# Antibody Fv mutations against a DUF4442 domain-containing protein

Target, a DUF4442 domain-containing protein from Bacteroidota: MNQLEKTVHKLKRYPTWVLSYAIGKIVKFTGTAGVSYDLMTKDKVVVSLKNKTKVRNHIGQVHAVAMLLLAETATGMVTGMNVPDDKIVLLKYLNAKFVRRSAGAITAEAWLDESQQAFIRTTEKGDLLVSVKITDESGEEPVVCEACWAWIPKARLKQG

Starting Fv, with VH and VL each numbered sequentially: VH: QVQLVQSGAEVKKPGASVKVSCKGSGYTSIFSIIHWVRQAPGQRLEWIGEILYILGIEKYNQKFKGRVTLTVDISASTAYMELSSLRSEDTAVYYCAREHILDVDGEEIWGQGTLVTVSS VL: DVVMTQSPLSLPVTPGEPASISCRSSQSLVDDDGYFPINWYLQKPGQSPQLLIYGASNRASGVPDRFSGSGSGTDFTLKISRVEAEDVGVYYCMQTLSDPHTFGQGTKVEIK

A model of the two together, with the target as the first chain:
């Protein structure tokens, strides 16, 4: 198990909001936005964000960038659940197309299949596209995202 | 380096209460879980409960339900265990131990222990 | 409560020889993430317990590689590949799957 897996495991004995609080203290942008970590596994991560004043745009909807925060968080966390601790996980790119107004809270679900998980574990460095679906309270997709995450050995950073 | 320093030995009469302190030196993290464990003479270790340091969320061994209270004083970097309605079978060495939820190395720091003797 | 049963309860050893301690739980310790929430501790004479192994097989920080843990389900083993004089004391297994966390009876390892 990597560090992230161990942390999630240690907190399973507590209410689920404790995990969100702990991660929000480490990744402070997610804490400031009030991101909830609803499911954290090696094959799937589900995160959500309520439509509260601090994340609203000027017309009362969840801010476009707050929805992208969820997409980045979900895809980055499911990748991070699989990356060994001797590697660094980096967002390579995030593409987004906003296709409709959002209604209420936003949920992002990201997943990896078994072959993708094996690829991450067996490759010293690489990248992959992480599947993600972002929905609002109506069940519709206000934004369609494509996220690419990379991993590189930590030893390469010490060469700088 | 984190060290846990516990309060000194105590002698109590049956029916009294005891409050054992556990002070972290060097570093106390919001990501700490403080466990309490006791060991009666010649007996196995027995888990009393735990407290998530910054949030004060407690979990108890039901054996001690209604008699034990776990608390933290964040400003003093100190955790406390209070055991009430003491009995002679509560005579034991009481330990605190700190687990860090973010520590990959599996580091667990134990206090030196506090002997509580319950005698009439 | 989950009952943890250790064997043997007393283990006299000769320095340089291997030692093995088993621990059985009254129910399966498999977590739904595949983790085995069982730890091993050593309590040396006059000292606080110290963590040796967590998650059935992971050595804690600073623990020599002569210590190893294995097992699954209900049966777990601590092995010392070559016992040294400093390894004397009482060894405990502990489960953390369910509350209350529970310890085995202890195995006293001593030089014969």
């Amino acid at each position: 198990m990597n560090q992230l897996e161990k942390t999630v495991h240690k907190l399973k004995r507590y209410p689920t909001w404790v995990l969100s609080y702990a991660i929000g203290k480490i990744v402070k942008f997610t804490g400031t936005a009030g991101v909830s970590y609803d499911l954290m596994t090696k094959d799937k991560v589900v995160v959500s964000l309520k439509n509260k004043t601090k994340v609203r745009n000027h017309i009362g909807q969840v801010h476009a960038v707050a929805m992208l925060l969820l997409a980045e968080t979900a895809t980055g966390m499911v990748t991070g659940m699989n990356v060994p601790d001797d590697k660094i996980v980096l967002l390579k790119y995030l593409n987004a197309k906003f296709v409709r107004r959002s209604a209420g809270a936003i949920t992002a679900e990201a997943w990896l299949d078994e072959s993708q998980q094996a690829f991450i574990r067996t490759t010293e460095k690489g990248d992959l596209l992480v599947s993600v679906k972002i929905t609002d309270e109506s069940g519709e997709e206000p934004v369609v995202c494509e996220a690419c995450w990379a991993w590189i050995p930590k030893a390469r950073l010490k060469q700088g | 380096q984190v060290q846990l320093v516990q309060s000194g030995a105590e002698v109590k009469k049956p029916g009294a209460s005891v409050k054992v302190s556990c002070k972290g030196s060097g570093y106390t993290s919001i990501f700490s879980i403080i466990h309490w464990v006791r060991q009666a003479p010649g007996q196995r270790l027995e888990w009393i409960g735990e407290i998530l340091y910054i949030l004060g969320i407690e979990k108890y061994n039901q054996k001690f339900k209604g008699r034990v209270t776990l608390t933290v004083d964040i400003s003093a970097s100190t955790a406390y265990m209070e055991l009430s309605s003491l009995r002679s079978e509560d005579t034991a060495v009481y330990y605190c131990a700190r687990e860090h939820i973010l520590d990959v190395d599996g580091e667990e720091i134990w206090g030196q222990g506090t002997l509580v003797t319950v005698s009439s | 409560d989950v009952v943890m049963t250790q064997s043997p309860l007393s283990l006299p050893v000769t320095p340089g020889e291997p030692a093995s301690i088993s621990c059985r739980s009254s129910q399966s310790l498999v977590d739904d993430d595949g983790y085995f929430p069982i730890n091993w501790y050593l309590q040396k004479p006059g000292q606080s317990p110290q963590l040796l192994i967590y998650g059935a097989s992971n050595r804690a920080s600073g623990v020599p590689d002569r210590f190893s843990g294995s097992g699954s389900g209900t049966d777990f083993t601590l092995k010392i590949s070559r016992v040294e004089a400093e390894d004397v004391g009482v060894y405990y297994c502990m489960q953390t799957l369910s509350d209350p966390h529970t310890f085995g009876q202890g195995t006293k390892v001593e030089i014969k």

All structures and mutation effects described here come from computation, not from experiment.

## VH Glu99Tyr

VH Glu99, in CDR-H3, lies against target Lys10 and forms a salt bridge with it. The mutant's predicted interaction loses a great deal of strength against the starting Fv, which remains the working design. No reliable binding arrangement emerges, so the tyrosine's contacts are unknown. Losing the charge that pairs with the lysine is a likely cause, though the ring may also be too bulky.

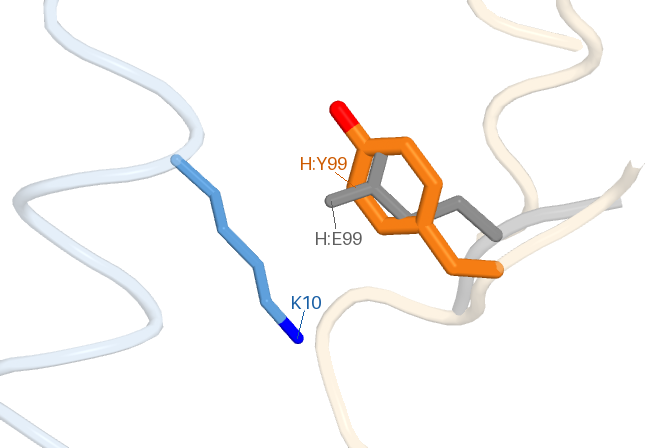
VH Glu99Tyr beside target Lys10, with the old side chain in gray, the new one in orange and the target in blue. Each close-up shows one of several predicted models, with close polar atoms joined by dashes; a bond that most other predictions lack is treated as absent in the text.

## VH Ile30Tyr/Leu52Pro

VH Ile30 in CDR-H1 touches target Lys25, and VH Leu52 in CDR-H2 rests on target Tyr14. Our calculations indicate that this pair strongly disfavors complex formation. The Fv cannot be placed on the target with confidence. Proline may distort the CDR-H2 backbone, but its effect cannot be separated from the tyrosine's.

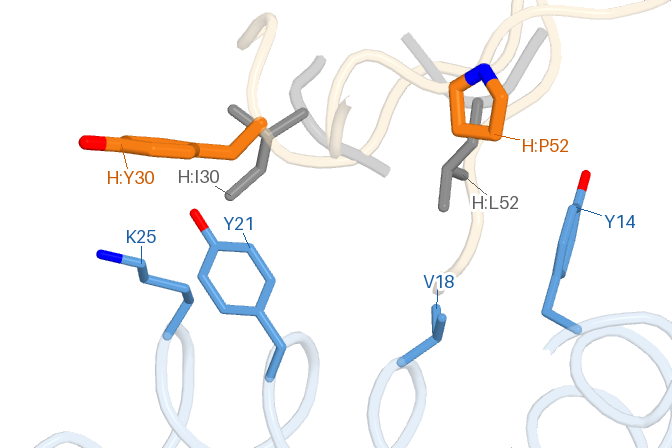
VH Ile30Tyr/Leu52Pro with target Tyr14, Val18, Tyr21 and Lys25.

## VH Asp103Asn/Val104Ser

In CDR-H3, VH Asp103 only grazes target Gln3 and Lys10, while the backbone of VH Val104 hydrogen-bonds to target Gln3 and Lys6. This mutant is predicted to be a hit comparable to the working design, and it is not kept. Asn103 stays peripheral, and Ser104 keeps the bond to Lys6 while simply resting against Gln3. Contacts this light, or made through the backbone, probably depend little on the side chain.

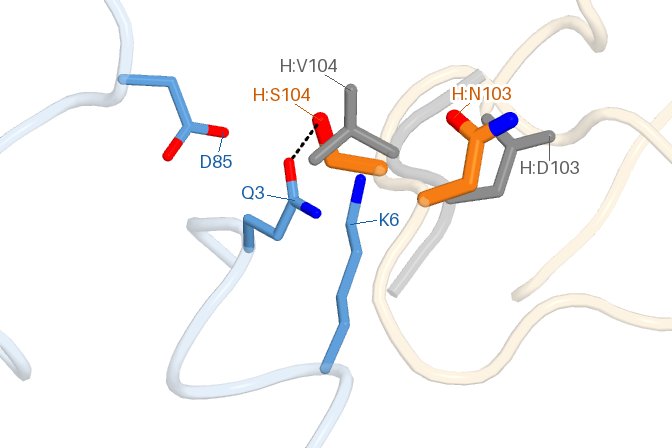
VH Asp103Asn/Val104Ser with target Gln3, Lys6 and Asp85.

## VH Ile33Tyr/VL Asp99Glu

VH Ile33 in CDR-H1 has marginal contact with target Tyr14, as does VL Asp99 in CDR-L3 with target Arg13. Think of this pair as a large downgrade to predicted binding. The modelled complex is too uncertain to show new contacts. Both side chains grow, so crowding near Arg13 and Tyr14 is possible, but neither mutation can be blamed alone.

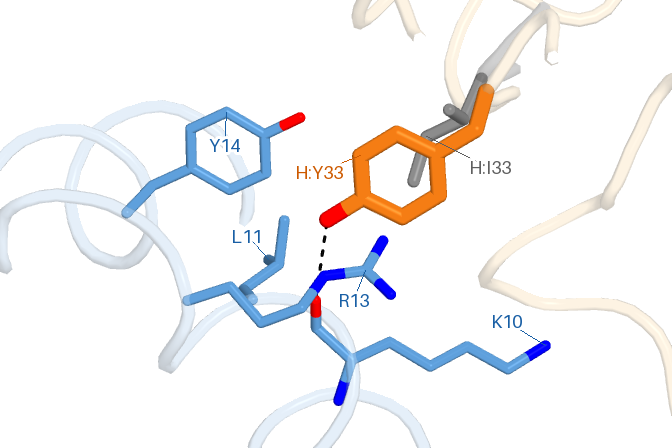
VH Ile33Tyr with target Lys10, Leu11, Arg13 and Tyr14.

## VH Leu55Tyr

VH Leu55 in CDR-H2 nestles among target Trp17, Val18 and Tyr21. With tyrosine in its place, the Fv is expected to bind worse than the working design. The new ring reaches only Tyr21. A branched aliphatic side chain seems to fit this hydrophobic helix face better than a long, flat ring with a polar tip.

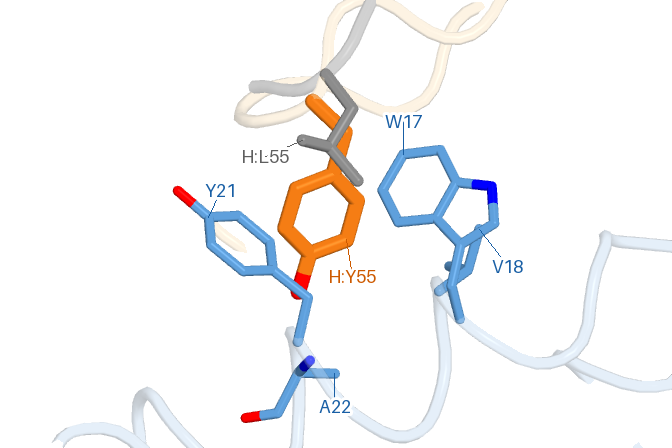
VH Leu55Tyr with target Trp17, Val18, Tyr21 and Ala22.

## VH Ile33Val

This mutation removes one carbon from VH Ile33, which just brushes target Tyr14. The mutant underperforms the working design in the predictions. Valine lightly touches target Arg13 and Tyr14, and the larger changes lie elsewhere. VH Ile30 gains target Tyr21, but VH Phe31, Leu55 and Glu99 lose their packing against target Lys25, Val18 and Lys10, respectively. Isoleucine may therefore be the size needed to support the surrounding loops.

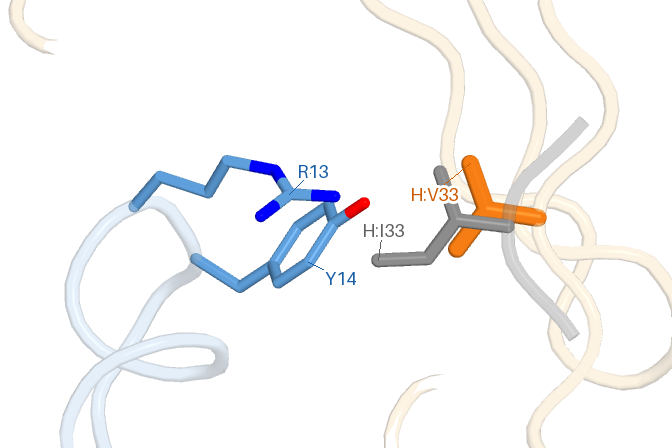
VH Ile33Val with target Arg13 and Tyr14.

## VH Leu102Phe

VH Leu102 in CDR-H3 sits against target Thr7 and Ile26, and its backbone hydrogen-bonds to target Gln3. The mutant's computed interaction gains strength, and it becomes the working design. Phenylalanine keeps those contacts and also reaches target Ala22. The larger ring probably fills the space between the target helices more fully. That appears to outweigh the packing lost between VH Phe31 and Ala22, and between target Lys10 and VH Glu99 and Ile101.

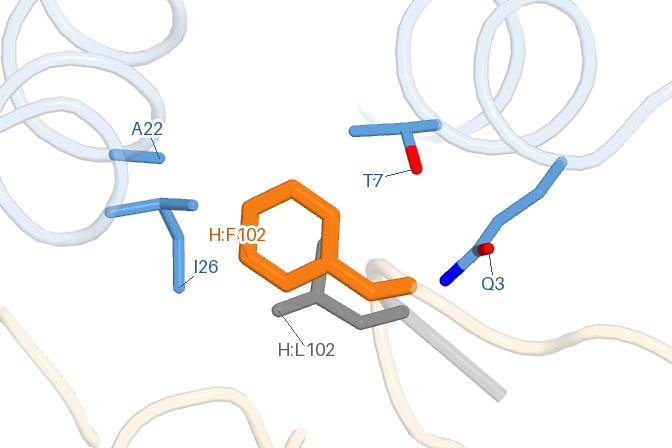
VH Leu102Phe with target Gln3, Thr7, Ala22 and Ile26.

## VH His100Gln/VL Asp31Leu

VH His100 in CDR-H3 hydrogen-bonds through its backbone to target Lys10. VL Asp31 in CDR-L1 touches target His9 and forms a salt bridge with target Lys12. Our calculations indicate that the pair is roughly neutral toward complex formation, so the working design stands. Gln100 preserves the backbone bond, while Leu31 makes no lasting contact. The salt bridge may be dispensable because VL Asp32 and Asp33 also offer negative charge near Lys12.

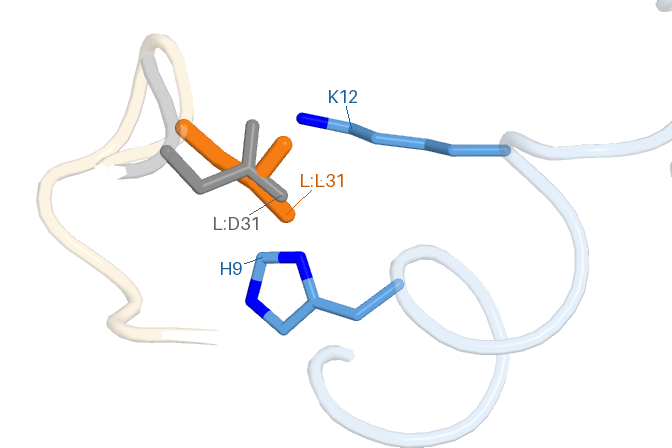
VL Asp31Leu with target His9 and Lys12.

## VH Asp105Glu/VL Asp33Tyr

VH Asp105 in CDR-H3 skims target Lys6. VL Asp33 in CDR-L1 hydrogen-bonds to target His9 and pairs with the charge of target Lys12. This mutant is a weaker predicted hit than the working design. Glu105 has no stable partner, and Tyr33 lies against Lys12 and bonds to the backbone of target Met40. VL Asp31 also loses its salt bridge to Lys12, and VL Tyr54 its packing against Lys6. Poorer charge pairing around Lys12 is a plausible cause, although either mutation could contribute.

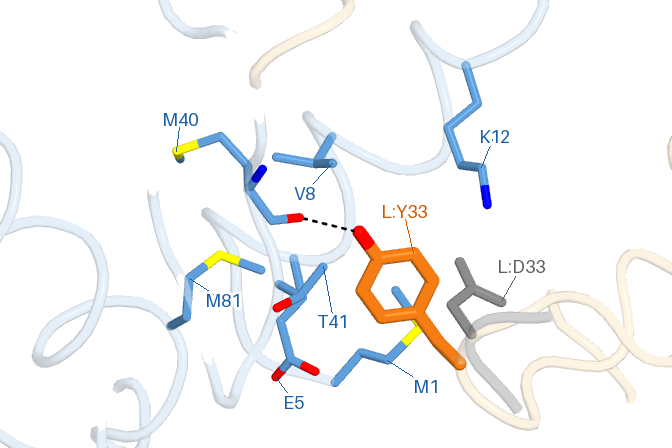
VL Asp33Tyr with nearby target residues, including Lys12, Met40 and Thr41.

## VH Ile54Phe/Ile57Asp

In CDR-H2, VH Ile54 contacts target Tyr21 and Lys25, and VH Ile57 contacts target Tyr14 and Trp17. The pair amounts to a downgrade in modelled binding. Phe54 meets target Tyr21 and Ala22, while Asp57 keeps Tyr14 but gives up Trp17. A carboxylate is costly to strip of water against an aromatic surface, which makes Asp57 a reasonable suspect, though it is not tested alone.

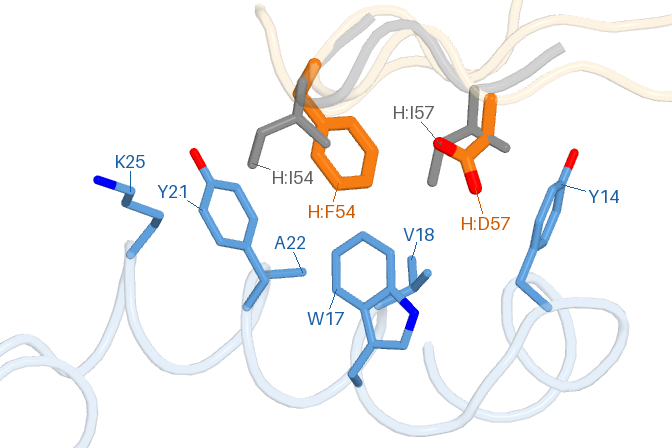
VH Ile54Phe/Ile57Asp with target Tyr14, Trp17, Tyr21, Ala22 and Lys25.

## VH Phe31Trp/Ile54Phe

VH Phe31 in CDR-H1 leans on target Lys25 and Ile26, and VH Ile54 on target Tyr21 and Lys25. With both mutations in place, the Fv is expected to bind better, and both enter the working design. Trp31 spans target Tyr21, Ala22, Lys25 and Ile26, while Phe54 covers target Val18 and Tyr21. VH Glu99 regains its packing against target Lys10, and VL His101 loses a hydrogen bond to target Arg13.

Broader aromatic coverage of the helix probably explains the gain, though the credit cannot be divided. Since Phe54 is compatible with a gain here, suspicion in the previous mutant falls more heavily on VH Asp57.

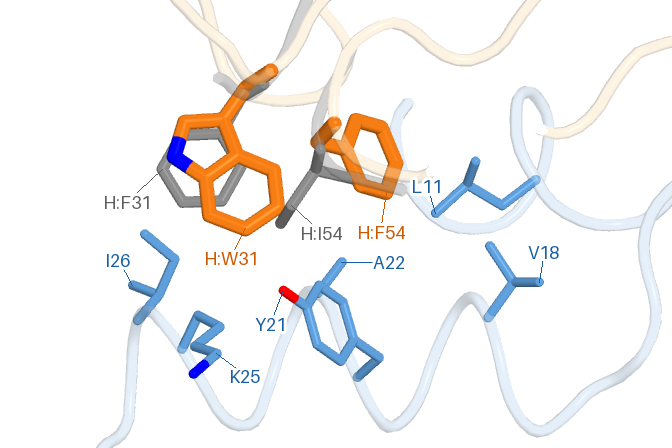
VH Phe31Trp/Ile54Phe with target Val18, Tyr21, Ala22, Lys25 and Ile26.

## VH Ile101Leu/Phe102Ala

In CDR-H3, VH Ile101 touches target Leu11 and bonds through its backbone to target Thr7. VH Phe102 contacts target Thr7, Ala22 and Ile26, with a backbone bond to target Gln3. The mutant falls far short of the working design in predicted binding. Leu101 retains its predecessor's partners and adds target Lys10, but Ala102 merely rests against Gln3. VL Tyr54 also loses its hydrogen bond to target Lys6. Emptying the space filled by the ring is the likeliest cause, although a cost from Leu101 cannot be excluded.

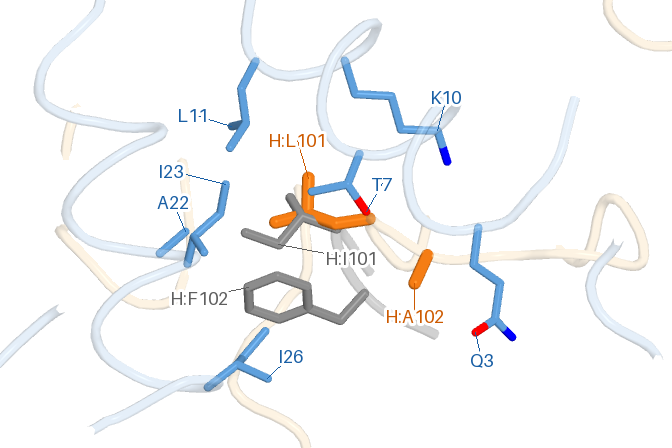
VH Ile101Leu/Phe102Ala with target Gln3, Thr7, Lys10, Leu11, Ala22 and Ile26.

## VL Asn58Tyr/His101Leu

VL Asn58 in CDR-L2 has no persistent contact with the target, and VL His101 in CDR-L3 now only grazes target Arg13. The modelled interaction gains strength over the working design, and both mutations are carried forward. Tyr58 reaches target Met1, and Leu101 lies against Arg13. Elsewhere, VH Asp103 gains a salt bridge to target Lys6, VL Asp31 loses its bridge to target Lys12, and VH Phe102 slips off target Ala22. Both new side chains add packing where there was little, so either or both may account for the gain.

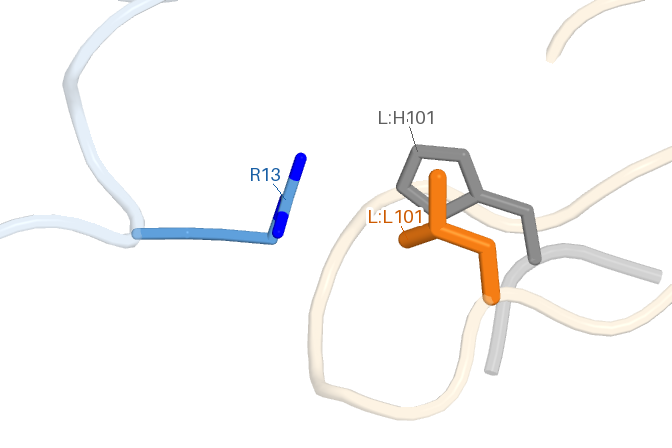
VL His101Leu with target Arg13.

## VH Glu50Val

VH Glu50 in CDR-H2 forms a salt bridge with target Arg13 and a hydrogen bond with target Tyr14. Our calculations indicate that valine here strongly disfavors complex formation relative to the working design. It hardly reaches either residue. VH Ile57 also comes away from Tyr14, and VH Lys59 stops packing against Arg13. The glutamate probably anchors this target loop through polar bonds that a short, nonpolar side chain cannot make.

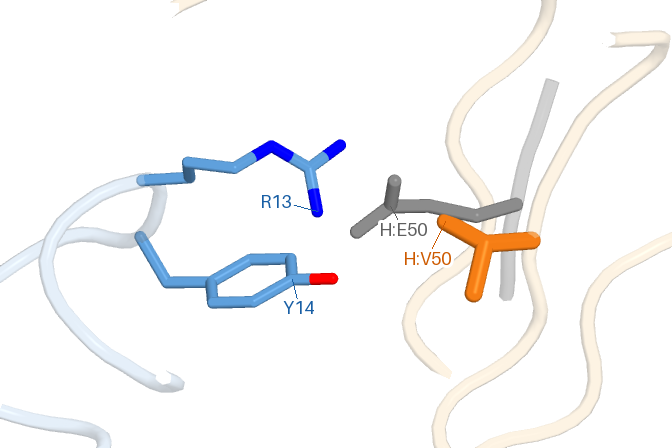
VH Glu50Val with target Arg13 and Tyr14.

## VL Tyr35Met

VL Tyr35 in CDR-L1 rests against target Met1 and His9. The methionine mutant is computed to be a weaker hit than the working design. It touches the same residues, so the local contacts do not explain the result. More distant changes may matter, including loss of the salt bridge between VH Glu99 and target Lys10.

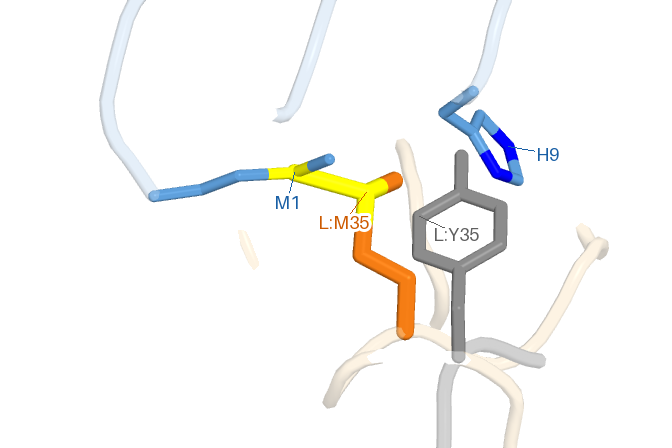
VL Tyr35Met with target Met1 and His9.

## VL Leu101Asn

VL Leu101 in CDR-L3 lies alongside target Arg13. Think of asparagine here as a downgrade to predicted binding. It hydrogen-bonds to Arg13, and VL Asp31 and Asp33 regain salt bridges to target Lys12, while VL Asp32 and Asp33 lose contact with target Thr41. Polar bonds must compete with water, so the new ones may be worth less than the packing they replace.

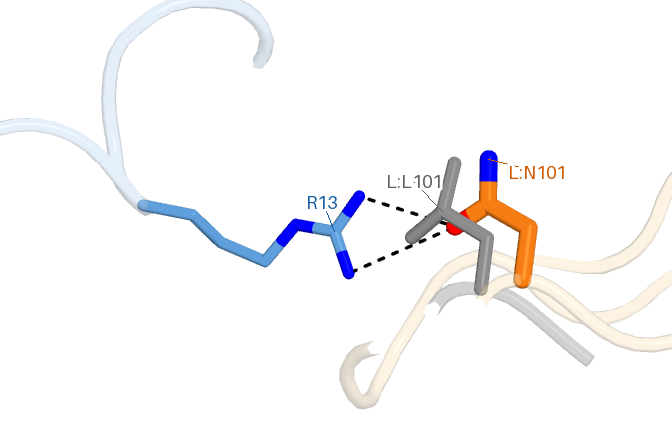
VL Leu101Asn with target Arg13.

## VL Leu101Gly

Glycine at VL position 101 replaces the leucine that contacts target Arg13. With this mutation in place, the Fv is expected to bind worse than the working design. Gly101 has no sustained contact with the target, and VH Asp103 loses its salt bridges to target Lys6 and Lys10. Together with the asparagine result, this suggests that the position benefits from nonpolar bulk against Arg13.

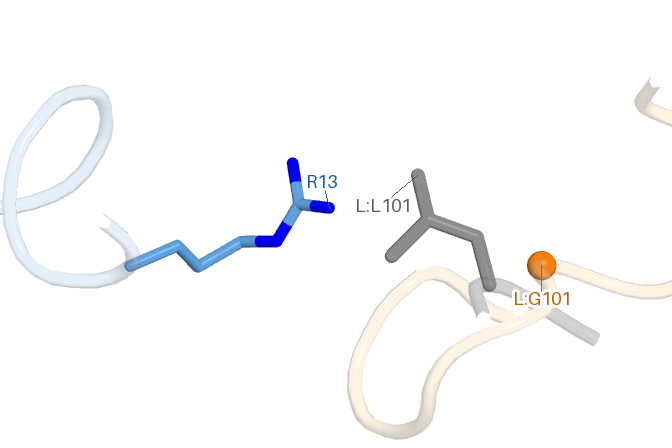
VL Leu101Gly with target Arg13.

## Final design: VH Phe31Trp/Ile54Phe/Leu102Phe and VL Asn58Tyr/His101Leu

The best design overall carries these five mutations. It is predicted to bind far better than the starting Fv, and its interface is modelled with confidence.

Final Fv: VH: QVQLVQSGAEVKKPGASVKVSCKGSGYTSIWSIIHWVRQAPGQRLEWIGEILYFLGIEKYNQKFKGRVTLTVDISASTAYMELSSLRSEDTAVYYCAREHIFDVDGEEIWGQGTLVTVSS VL: DVVMTQSPLSLPVTPGEPASISCRSSQSLVDDDGYFPINWYLQKPGQSPQLLIYGASYRASGVPDRFSGSGSGTDFTLKISRVEAEDVGVYYCMQTLSDPLTFGQGTKVEIK

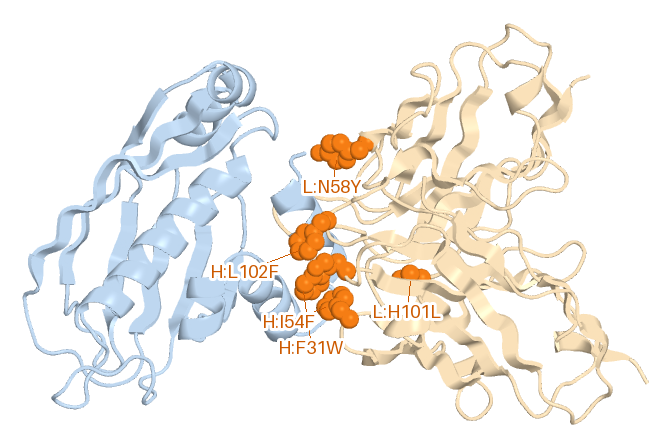
The whole final complex, with the target in pale blue, the Fv in pale orange and the side chains that differ from the start as orange spheres.

## What the predictions favor against this target

The predictions favor broad hydrophobic coverage of the target helix from Trp17 to Ile26. Aromatic rings suit VH 31, 54 and 102, although only Phe102 is shown to help on its own. Bigger is not preferred everywhere: VH 55 does better with leucine than tyrosine, and the best design keeps aliphatic VH Leu52 and Ile57 against target Tyr14 and VH Ile101 against target Leu11.

The target's basic residues favor acidic partners, above all VH Glu50 for Arg13 and VH Glu99 for Lys10. VH Asp103 and the CDR-L1 aspartates add charge near target Lys6 and Lys12, though VH Asp103 and VL Asp31 appear replaceable in the backgrounds tested. Packing is favored here too, with leucine at VL 101 against target Arg13 and tyrosine at VL 35 against target Met1 and His9. VL Tyr58 may add to it at Met1.

The calculations argue against removing either key glutamate, trimming VH Ile33, or putting asparagine or glycine at VL 101. On the less certain evidence of double mutants, they also discourage proline at VH 52, aspartate at VH 57, alanine at VH 102 and tyrosine at position 33 of either chain.